The site on the target, a zinc-binding dehydrogenase from Actinomycetes, mixes very different surfaces. A strand running from T109 to V113 can pair with a strand from a partner. Around it lie oily side chains (V19, L104, M115), polar ones that expect a hydrogen bond (H14, T97, T101) and charged ones (E102, E106, R117, E119). A binder must satisfy the strand's backbone while matching grease with grease and polar groups with polar groups, all on a fairly shallow surface. The starting binder, an 80-residue minibinder, approached this with a short strand laid beside the target's strand and helices on either side.

Structures and effects alike were computed: each change was judged by how well a structure prediction model rated the interface, and nothing was tested at the bench. Most mutants carried several mutations, so their effects were shared unless another mutant separated them. The parent sequence is the best design so far, and each mutant was compared with it.

Target sequence: MSTAATDAGLTSYHAIVAVGGAKAGMKAGVIGLGGLGYIGARVAVLAGAEVYGAEVNPEARKLAGEIGLSGVADSIEAFKDKDLDLIVDYAGFGTTTSAATETLAEFGTLVQVGMGRLEATINTCPRPGRVC

Starting binder sequence: SYNWYVENFTKEDIRELMRALEERNLERSARVMQRVLQRAAPKGKRVVIYLGPLKTEEDREEFLRNNRKIAEAALKRLNQ

## R46I and V48I

This mutant changed two residues of the binder's strand, R46I and V48I, and its predicted binding was weaker. In the parent sequence, R46 lay against target T109 and V48 against target V19, while the backbones of both paired with the target's strand. The pairing survived: I46 kept its contact with T109, and I48 kept V19 and added T109. The binder nevertheless shifted as a whole, and P53 came to rest on V113. The bulkier I48 may have fitted less well, but the contacts alone did not settle it. The parent sequence stayed unchanged.

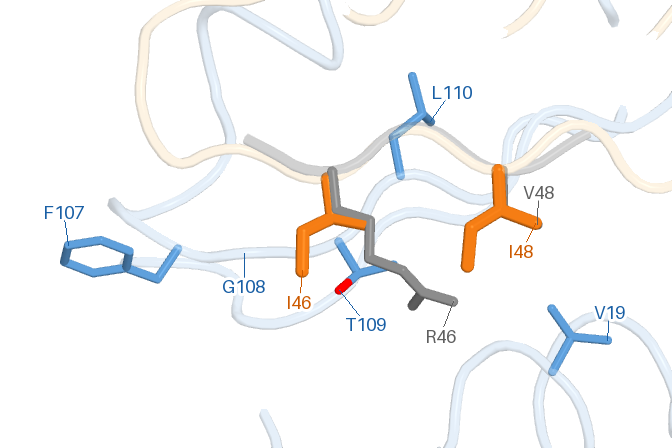
R46I and V48I beside target residues V19, F107, G108, T109 and L110, with the old side chains gray, the new ones orange and the target's residues blue. The close-ups each come from a single predicted structure, whose polar contacts are dashed; the description keeps to bonds found in a majority of the models.

## N3L, I49L and E62A

N3L in the first helix, I49L in the strand and E62A in the fourth helix were combined, and predicted binding was essentially unchanged. N3 had only grazed target T121, I122 and N123; L3 settled against I122, a match of oily side chains. I49 had rested on target M115, and L49 kept that contact and reached Q112. E62 had no steady partner, and neither did A62. The small gains were apparently worth little, and the parent sequence was kept.

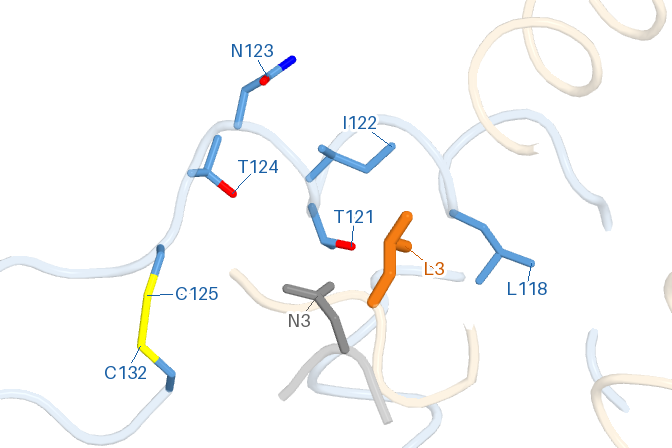
N3L near target residues L118, T121, I122, N123, T124, C125 and C132.

## Y2L and N3E

Two neighbors in the first helix changed, Y2L and N3E, and the mutant was expected to be a weaker binder. Y2 had lain against target R127 and P128, whereas L2 found no steady contact. E3 also lost the faint touches that N3 had made. W4, Y5 and L37 all moved onto target F93, but W4 let go of S98. Losing the aromatic ring at position 2 probably cost contact area, though N3E may have shared the blame. Neither mutation was carried forward.

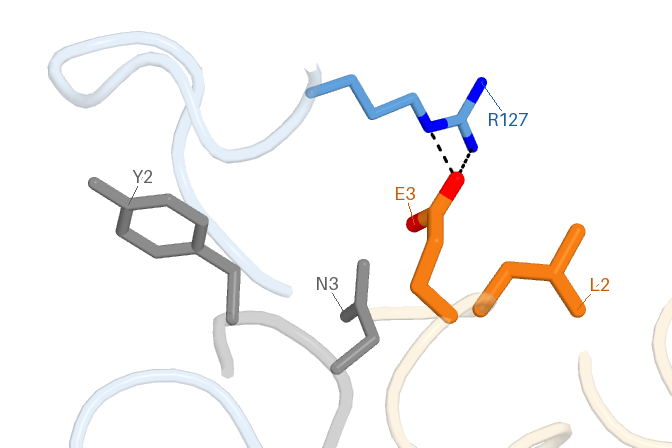
Y2L and N3E near target residue R127, with the old binder laid onto the new pose.

## S1D and N3H

With S1D at the binder's first residue and N3H in the helix that follows, the model saw no real change in binding. S1 had touched nothing steadily, and D1 only brushed target G94, T95 and S98. H3 grazed T121 and I122 much as N3 had. Such light contact at the edge of the interface probably left little to win or lose. The parent sequence remained as it was.

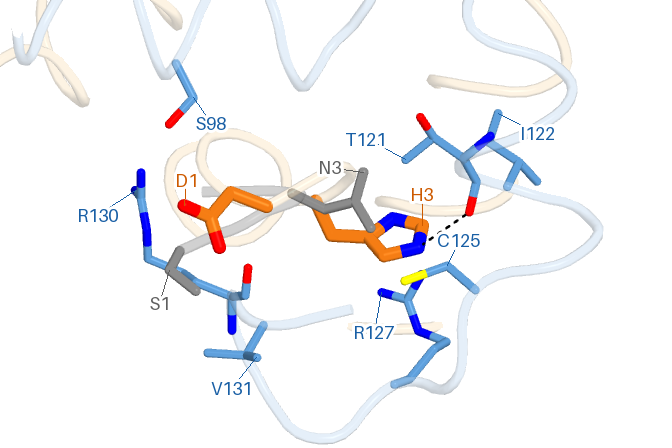
S1D and N3H near target residues S98, T121, I122, C125, R127, R130 and V131.

## R46I, Y50N and K55R

R46I and Y50N in the strand were joined by K55R in the loop beyond it, and predicted binding was much weaker. The model could no longer place this mutant on the target with any confidence, so there were no new contacts to compare. In the parent sequence, Y50 packed against target T11, H14, A15 and V19 and also hydrogen-bonded to H14, while K55 lay against D7. Asparagine is much smaller than tyrosine and has no ring, which probably left that pocket poorly filled, but the three mutations were not separated. All were dropped.

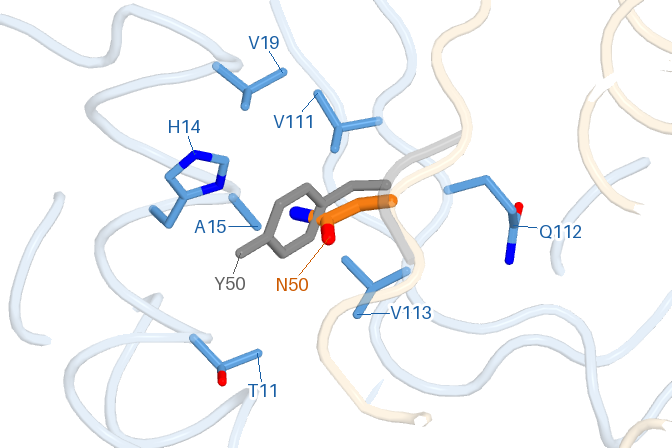
Y50N among target residues T11, H14, A15, V19, V111, Q112 and V113.

## F63S, K69R and A73I

Three positions along the fourth helix changed together, F63S, K69R and A73I, and predicted binding held about level. F63 had packed on target M115, while S63 merely brushed G116. In partial exchange, R69 formed a salt bridge with target E119, which K69 had only packed against, and I73 grazed I122. A30 and L51 moved onto M115, but N66 lost E119. The opposite charges of R69 and E119 may have helped offset the lost ring. The parent sequence was retained.

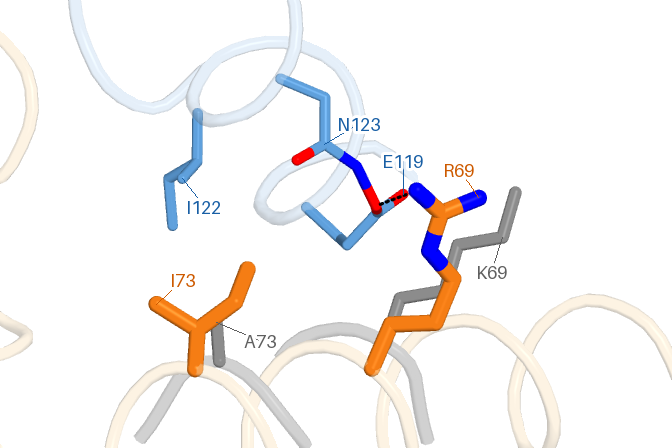
K69R and A73I near target residues E119, I122 and N123.

## R46Y and Y50H

R46Y and Y50H, both in the binder's strand, gave a mutant with far weaker predicted binding. Y46 kept the backbone pairing with target G108 and L110, stayed on T109 and added F107, so its visible contacts had grown. H50 held on to H14 and A15 but lost T11 and V19, the side-chain hydrogen bond to H14, and the backbone pairing with G114. Histidine's smaller ring probably filled the site less completely. Position 50 therefore looked the likelier source of the loss, without being proven so here. Both mutations were set aside.

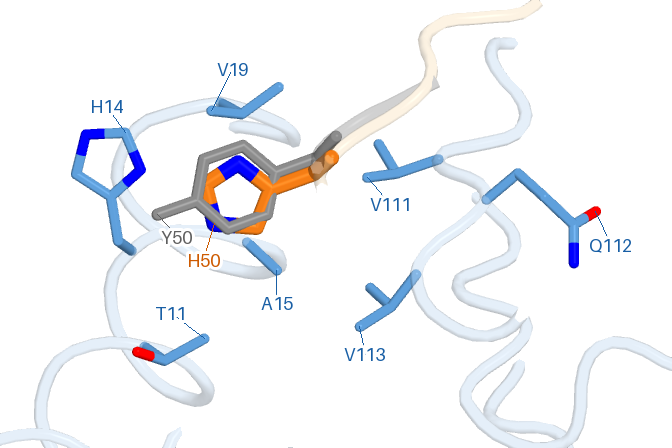
Y50H among target residues T11, H14, A15, V19, V111, Q112 and V113.

## F9M, M33Y and N67I

F9M lay in a loop, M33Y in the third helix and N67I in the fourth, and together they weakened the predicted binding. The direct changes were modest: M9, like F9, touched nothing steadily; Y33 still packed on target M115, as M33 had; and I67 grazed M115 as N67 had. L37 gained T97 and I49 gained Q112, while N66 lost its packing on G116. That single loss hardly accounts for the result, which the contacts left largely unexplained. The parent sequence carried on.

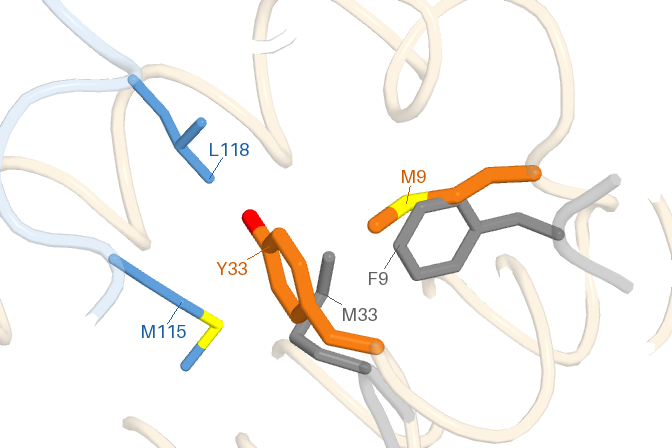
F9M and M33Y near target residues M115 and L118.

## N3K, W4S and P42L

N3K and W4S in the first helix were paired with P42L in a loop, and the mutant was expected to be a much weaker binder. W4 had packed against target T97, S98 and T101, and P42 also against T101; S4, L42 and K3 found nothing steady. The binder shifted, and K43 took over the backbone hydrogen bond to F107 that G44 had made, while packing on E106. Serine is far too small to replace tryptophan's broad ring, a plausible reason for part of the loss. None of the three was adopted.

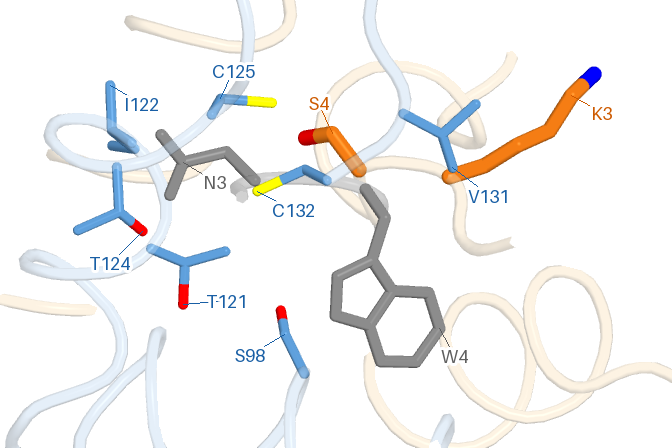
W4S and N3K near target residues S98, T121, I122, T124, C125, V131 and C132.

## L51H and P53Q

L51H and P53Q, at the loop where the binder's strand ends, produced stronger predicted binding, and both entered the parent sequence. L51 had only brushed target G114, and H51 made no steady contact. P53 had packed on T11, while Q53 lay against L36 and V113. Nearby, Y5 reached M115, Y50 added V113 and I70 added G116, at the price of V48's contact with V19 and N66's with E119. Q53's longer side chain may have helped by reaching further, but the two mutations were never tested apart.

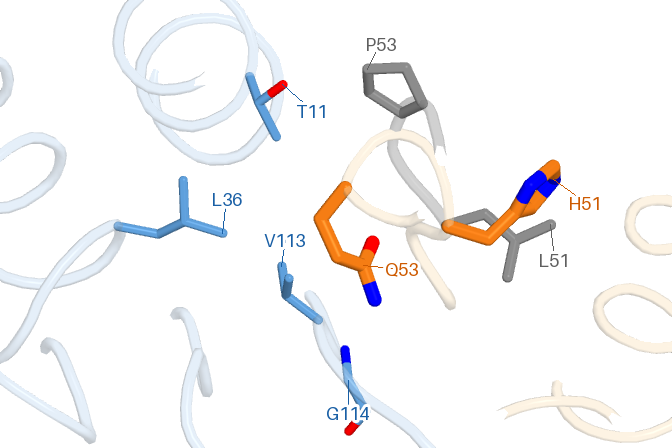
L51H and P53Q near target residues T11, L36, V113 and G114, with the old binder laid onto the new pose.

## Y2F, M33Q and N66D

Built on the updated parent sequence, this mutant combined Y2F, M33Q and N66D, from three different helices, and its predicted binding was weaker. F2 gained a great deal of contact, packing on target F93, G94, L118, T121 and I122 where Y2 had only touched E119. Q33 still grazed M115, and D66 still packed on G116. However, the binder moved, and L37 lost M115, Q53 lost V113 and I70 lost G116, although V48 regained V19. The new contacts at F2 may not have repaid those losses. The parent sequence did not change.

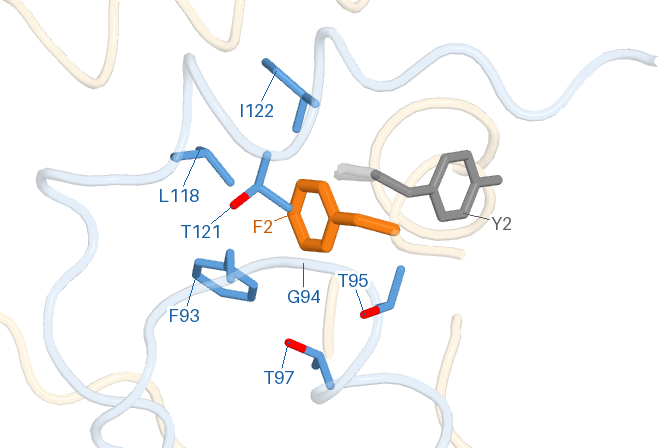
Y2F near target residues F93, G94, T95, T97, L118, T121 and I122, with the old binder laid onto the new pose.

## L37M and P42R

L37M in the third helix and P42R in the following loop left predicted binding practically where it was. M37 packed on target M115 just as L37 had, one flexible oily side chain standing in for another. R42 gave up P42's contact with T101. The backbone hydrogen bond to F107 passed from G44 to K43, which also packed on E106, and R46 gained a hydrogen bond to T109. These exchanges seem to have balanced, and neither mutation was kept.

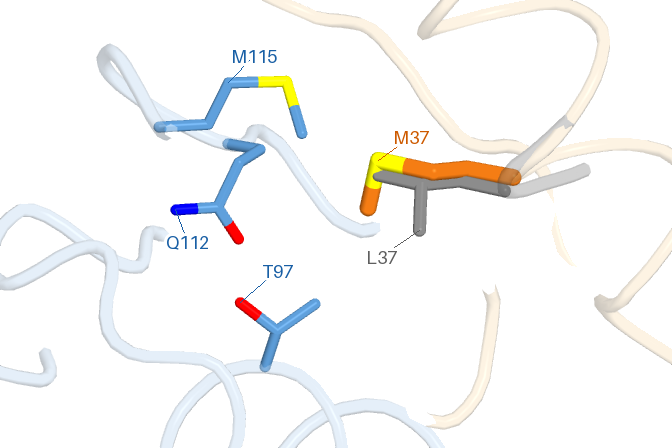
L37M near target residues T97, Q112 and M115.

## S1R, L37I and Y50W

S1R, L37I and Y50W came together, and predicted binding fell sharply. R1 only brushed target G94 and T95, while I37 kept M115 and added T97. W50 still packed on H14, A15, V19 and V113 and kept its backbone pairing with Q112, but it lost T11 and the side-chain hydrogen bond to H14. Tryptophan is aromatic but larger than tyrosine and lacks its hydroxyl, so it may have suited this pocket less well. The parent sequence was left alone.

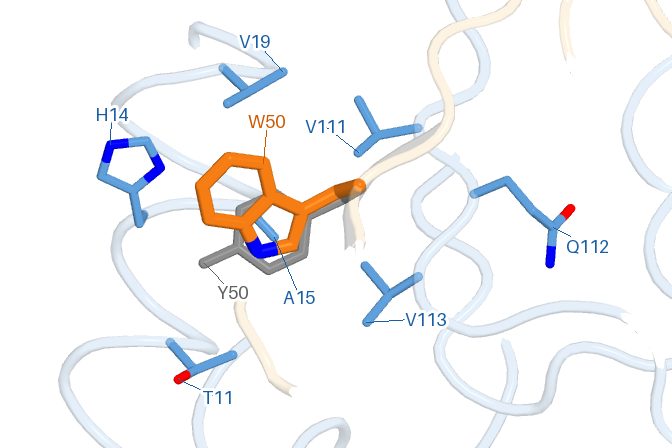
Y50W among target residues T11, H14, A15, V19, V111, Q112 and V113.

## G44N and I70S

G44N in the loop before the strand and I70S in the fourth helix made the mutant a far weaker binder by prediction. The model lost confidence in how it sat on the target, so the new contacts could not be read. G44's backbone had hydrogen-bonded to that of target F107, and I70 had packed on G116. Asparagine adds a side chain where glycine has none, which may have crowded this close approach, while I70S gave up an oily side chain. Which mattered more was not resolved, and both were discarded.

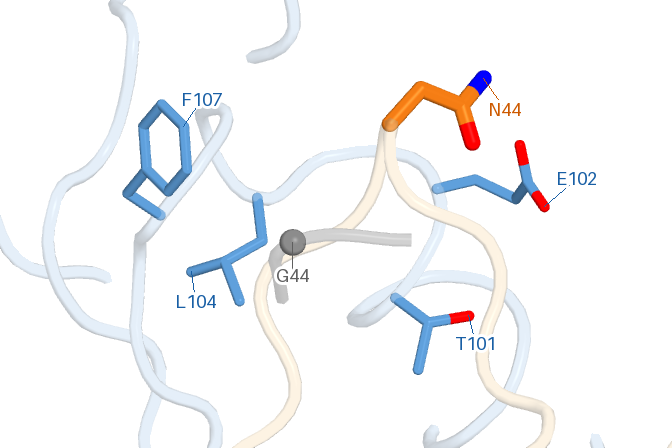
G44N near target residues T101, E102, L104 and F107, with the variant laid onto the earlier design's pose.

## Y50R, G52L and K69F

Y50R in the strand, G52L just after it and K69F in the fourth helix left the mutant with much weaker predicted binding. Again the model gave no trustworthy placement. Y50 had packed on target T11, H14, A15, V19 and V113 and hydrogen-bonded to H14; G52 had only brushed T11, and K69 had packed on L118. Arginine would have put a positive charge among several oily neighbors, a likely problem, though the other two mutations may have contributed. The parent sequence was unaltered.

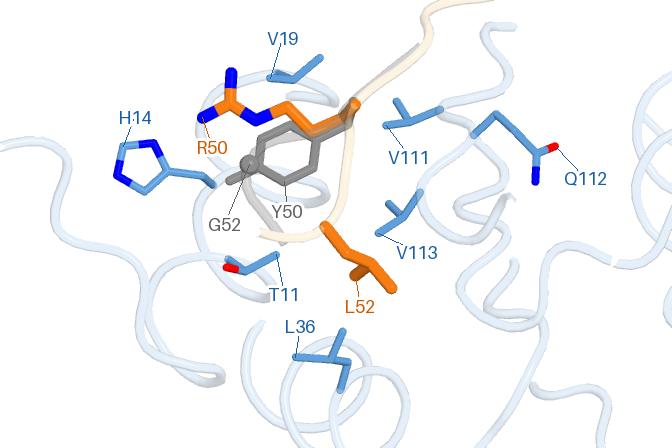
Y50R and G52L near target residues T11, H14, V19, L36, V111, Q112 and V113.

## S1A, Y50W and F63S

Here Y50W appeared with S1A and F63S, and the mutant was predicted to bind far more weakly. A1 barely met target T95, and S63 swapped F63's faint touch on M115 for one on G116. W50 kept T11, H14, A15 and the backbone pairing with Q112, but lost V19, V113 and the side-chain hydrogen bond to H14. That bond had also vanished in the earlier Y50W mutant, so losing tyrosine's hydroxyl is a reasonable suspect. All three mutations were rejected.

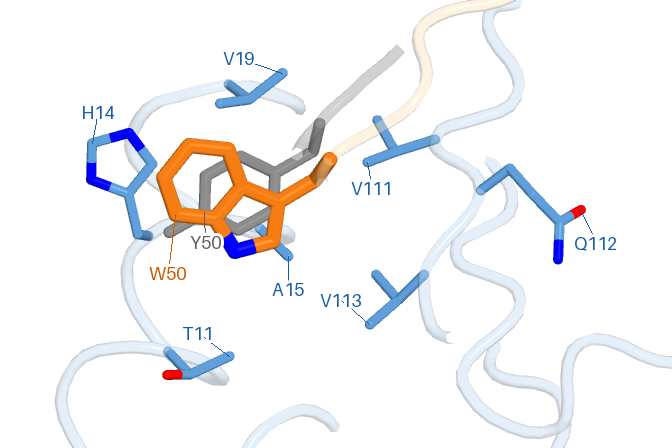
Y50W among target residues T11, H14, A15, V19, V111, Q112 and V113.

## S1G, R46Y and I49V

S1G at the start of the chain joined R46Y and I49V in the strand, and the mutant was expected to be a stronger binder. Y46 kept R46's contact with target T109 and its backbone pairing with G108 and L110, and added packing on F107, where two aromatic rings could plausibly pair well. G1 barely touched M115, and V49 gave up M115 for faint touches on Q112 and G114. The binder also shifted: W4 left S98 and T101, packed on G92 and Q112, and exchanged its packing on T97 for a hydrogen bond. Credit could not be divided, so all three mutations joined the parent sequence.

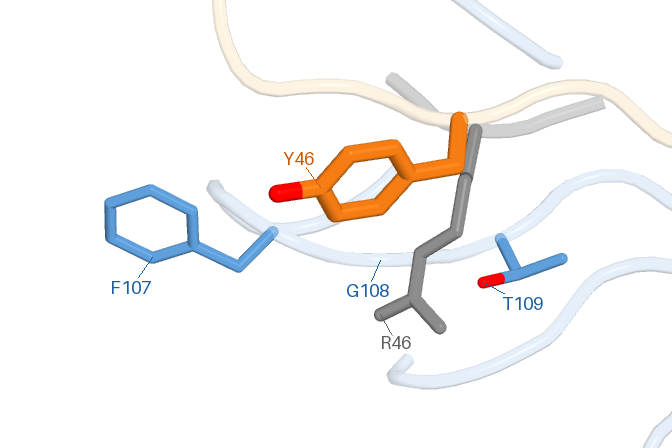
R46Y near target residues F107, G108 and T109.

## W4Y and G44S

W4Y in the first helix and G44S in the loop before the strand gave a mutant with much weaker predicted binding, and the model could not place it reliably. W4 had packed on target G92, Q112 and M115 and hydrogen-bonded to T97, while G44's backbone had bonded to that of F107. Tyrosine's smaller ring may have covered less of this surface, and serine put a side chain where glycine had none. The two effects could not be told apart, and the parent sequence stood.

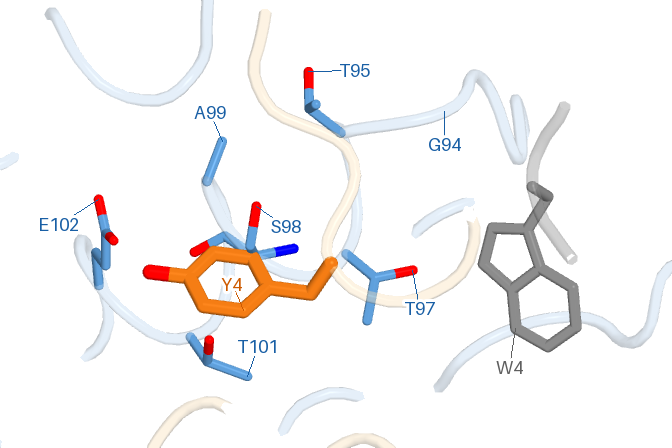
W4Y near target residues G94, T95, T97, S98, A99, T101 and E102, with the variant laid onto the earlier design's pose.

## The final design

The best design was the parent sequence after S1G, R46Y, I49V, L51H and P53Q. Its predicted binding was much stronger than the starting binder's, and the model was confident of its interface.

Final binder sequence: GYNWYVENFTKEDIRELMRALEERNLERSARVMQRVLQRAAPKGKYVVVYHGQLKTEEDREEFLRNNRKIAEAALKRLNQ

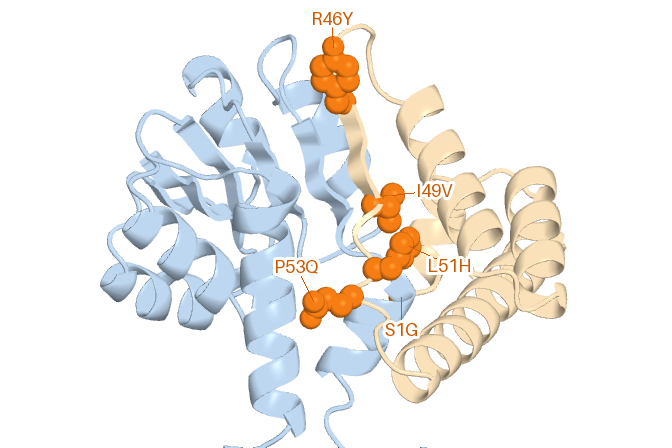
The whole final complex, with the target pale blue, the binder pale orange and the side chains that differ from the start shown as orange spheres.

## What this target wants from a binder

The predictions favored a strand paired with the target's G108 to G114 stretch, carrying aromatic side chains at both ends. Position 50 gave the most consistent lesson. Tyrosine packed around T11, H14, A15 and V19 and hydrogen-bonded to H14, and every mutant that replaced it, with asparagine, histidine, tryptophan or arginine, was predicted to bind far more weakly. Other mutations were always present, but the pattern favored keeping Y50. At position 46, tyrosine belonged to one much weaker mutant, alongside Y50H, and to one stronger one; it looked useful against F107 and T109 as long as Y50 stayed.

Position 4 favored a large aromatic side chain able to cover the surface around G92, Q112 and M115 and to bond with T97; serine and tyrosine both appeared in much weaker mutants. Position 44 favored glycine, since asparagine and serine each coincided with an unreliable placement. In the final design, K45 hydrogen-bonded to the backbone of T101 and L104, N66 did the same at G116, and E62 formed a salt bridge with R117. These suited polar or charged side chains, though K45 was never varied and the others were hardly tested.

Other places were more forgiving. N3L, N3H, L37M, P42R, F63S and K69R each appeared in a mutant with nearly unchanged predicted binding. The loop changes L51H and P53Q were favored as a pair only. The predictions advised most strongly against disturbing Y50, and more tentatively against shrinking W4 or adding a side chain at G44. They also warned against counting contacts alone: Y2F gained many, yet its mutant was still predicted to be weaker.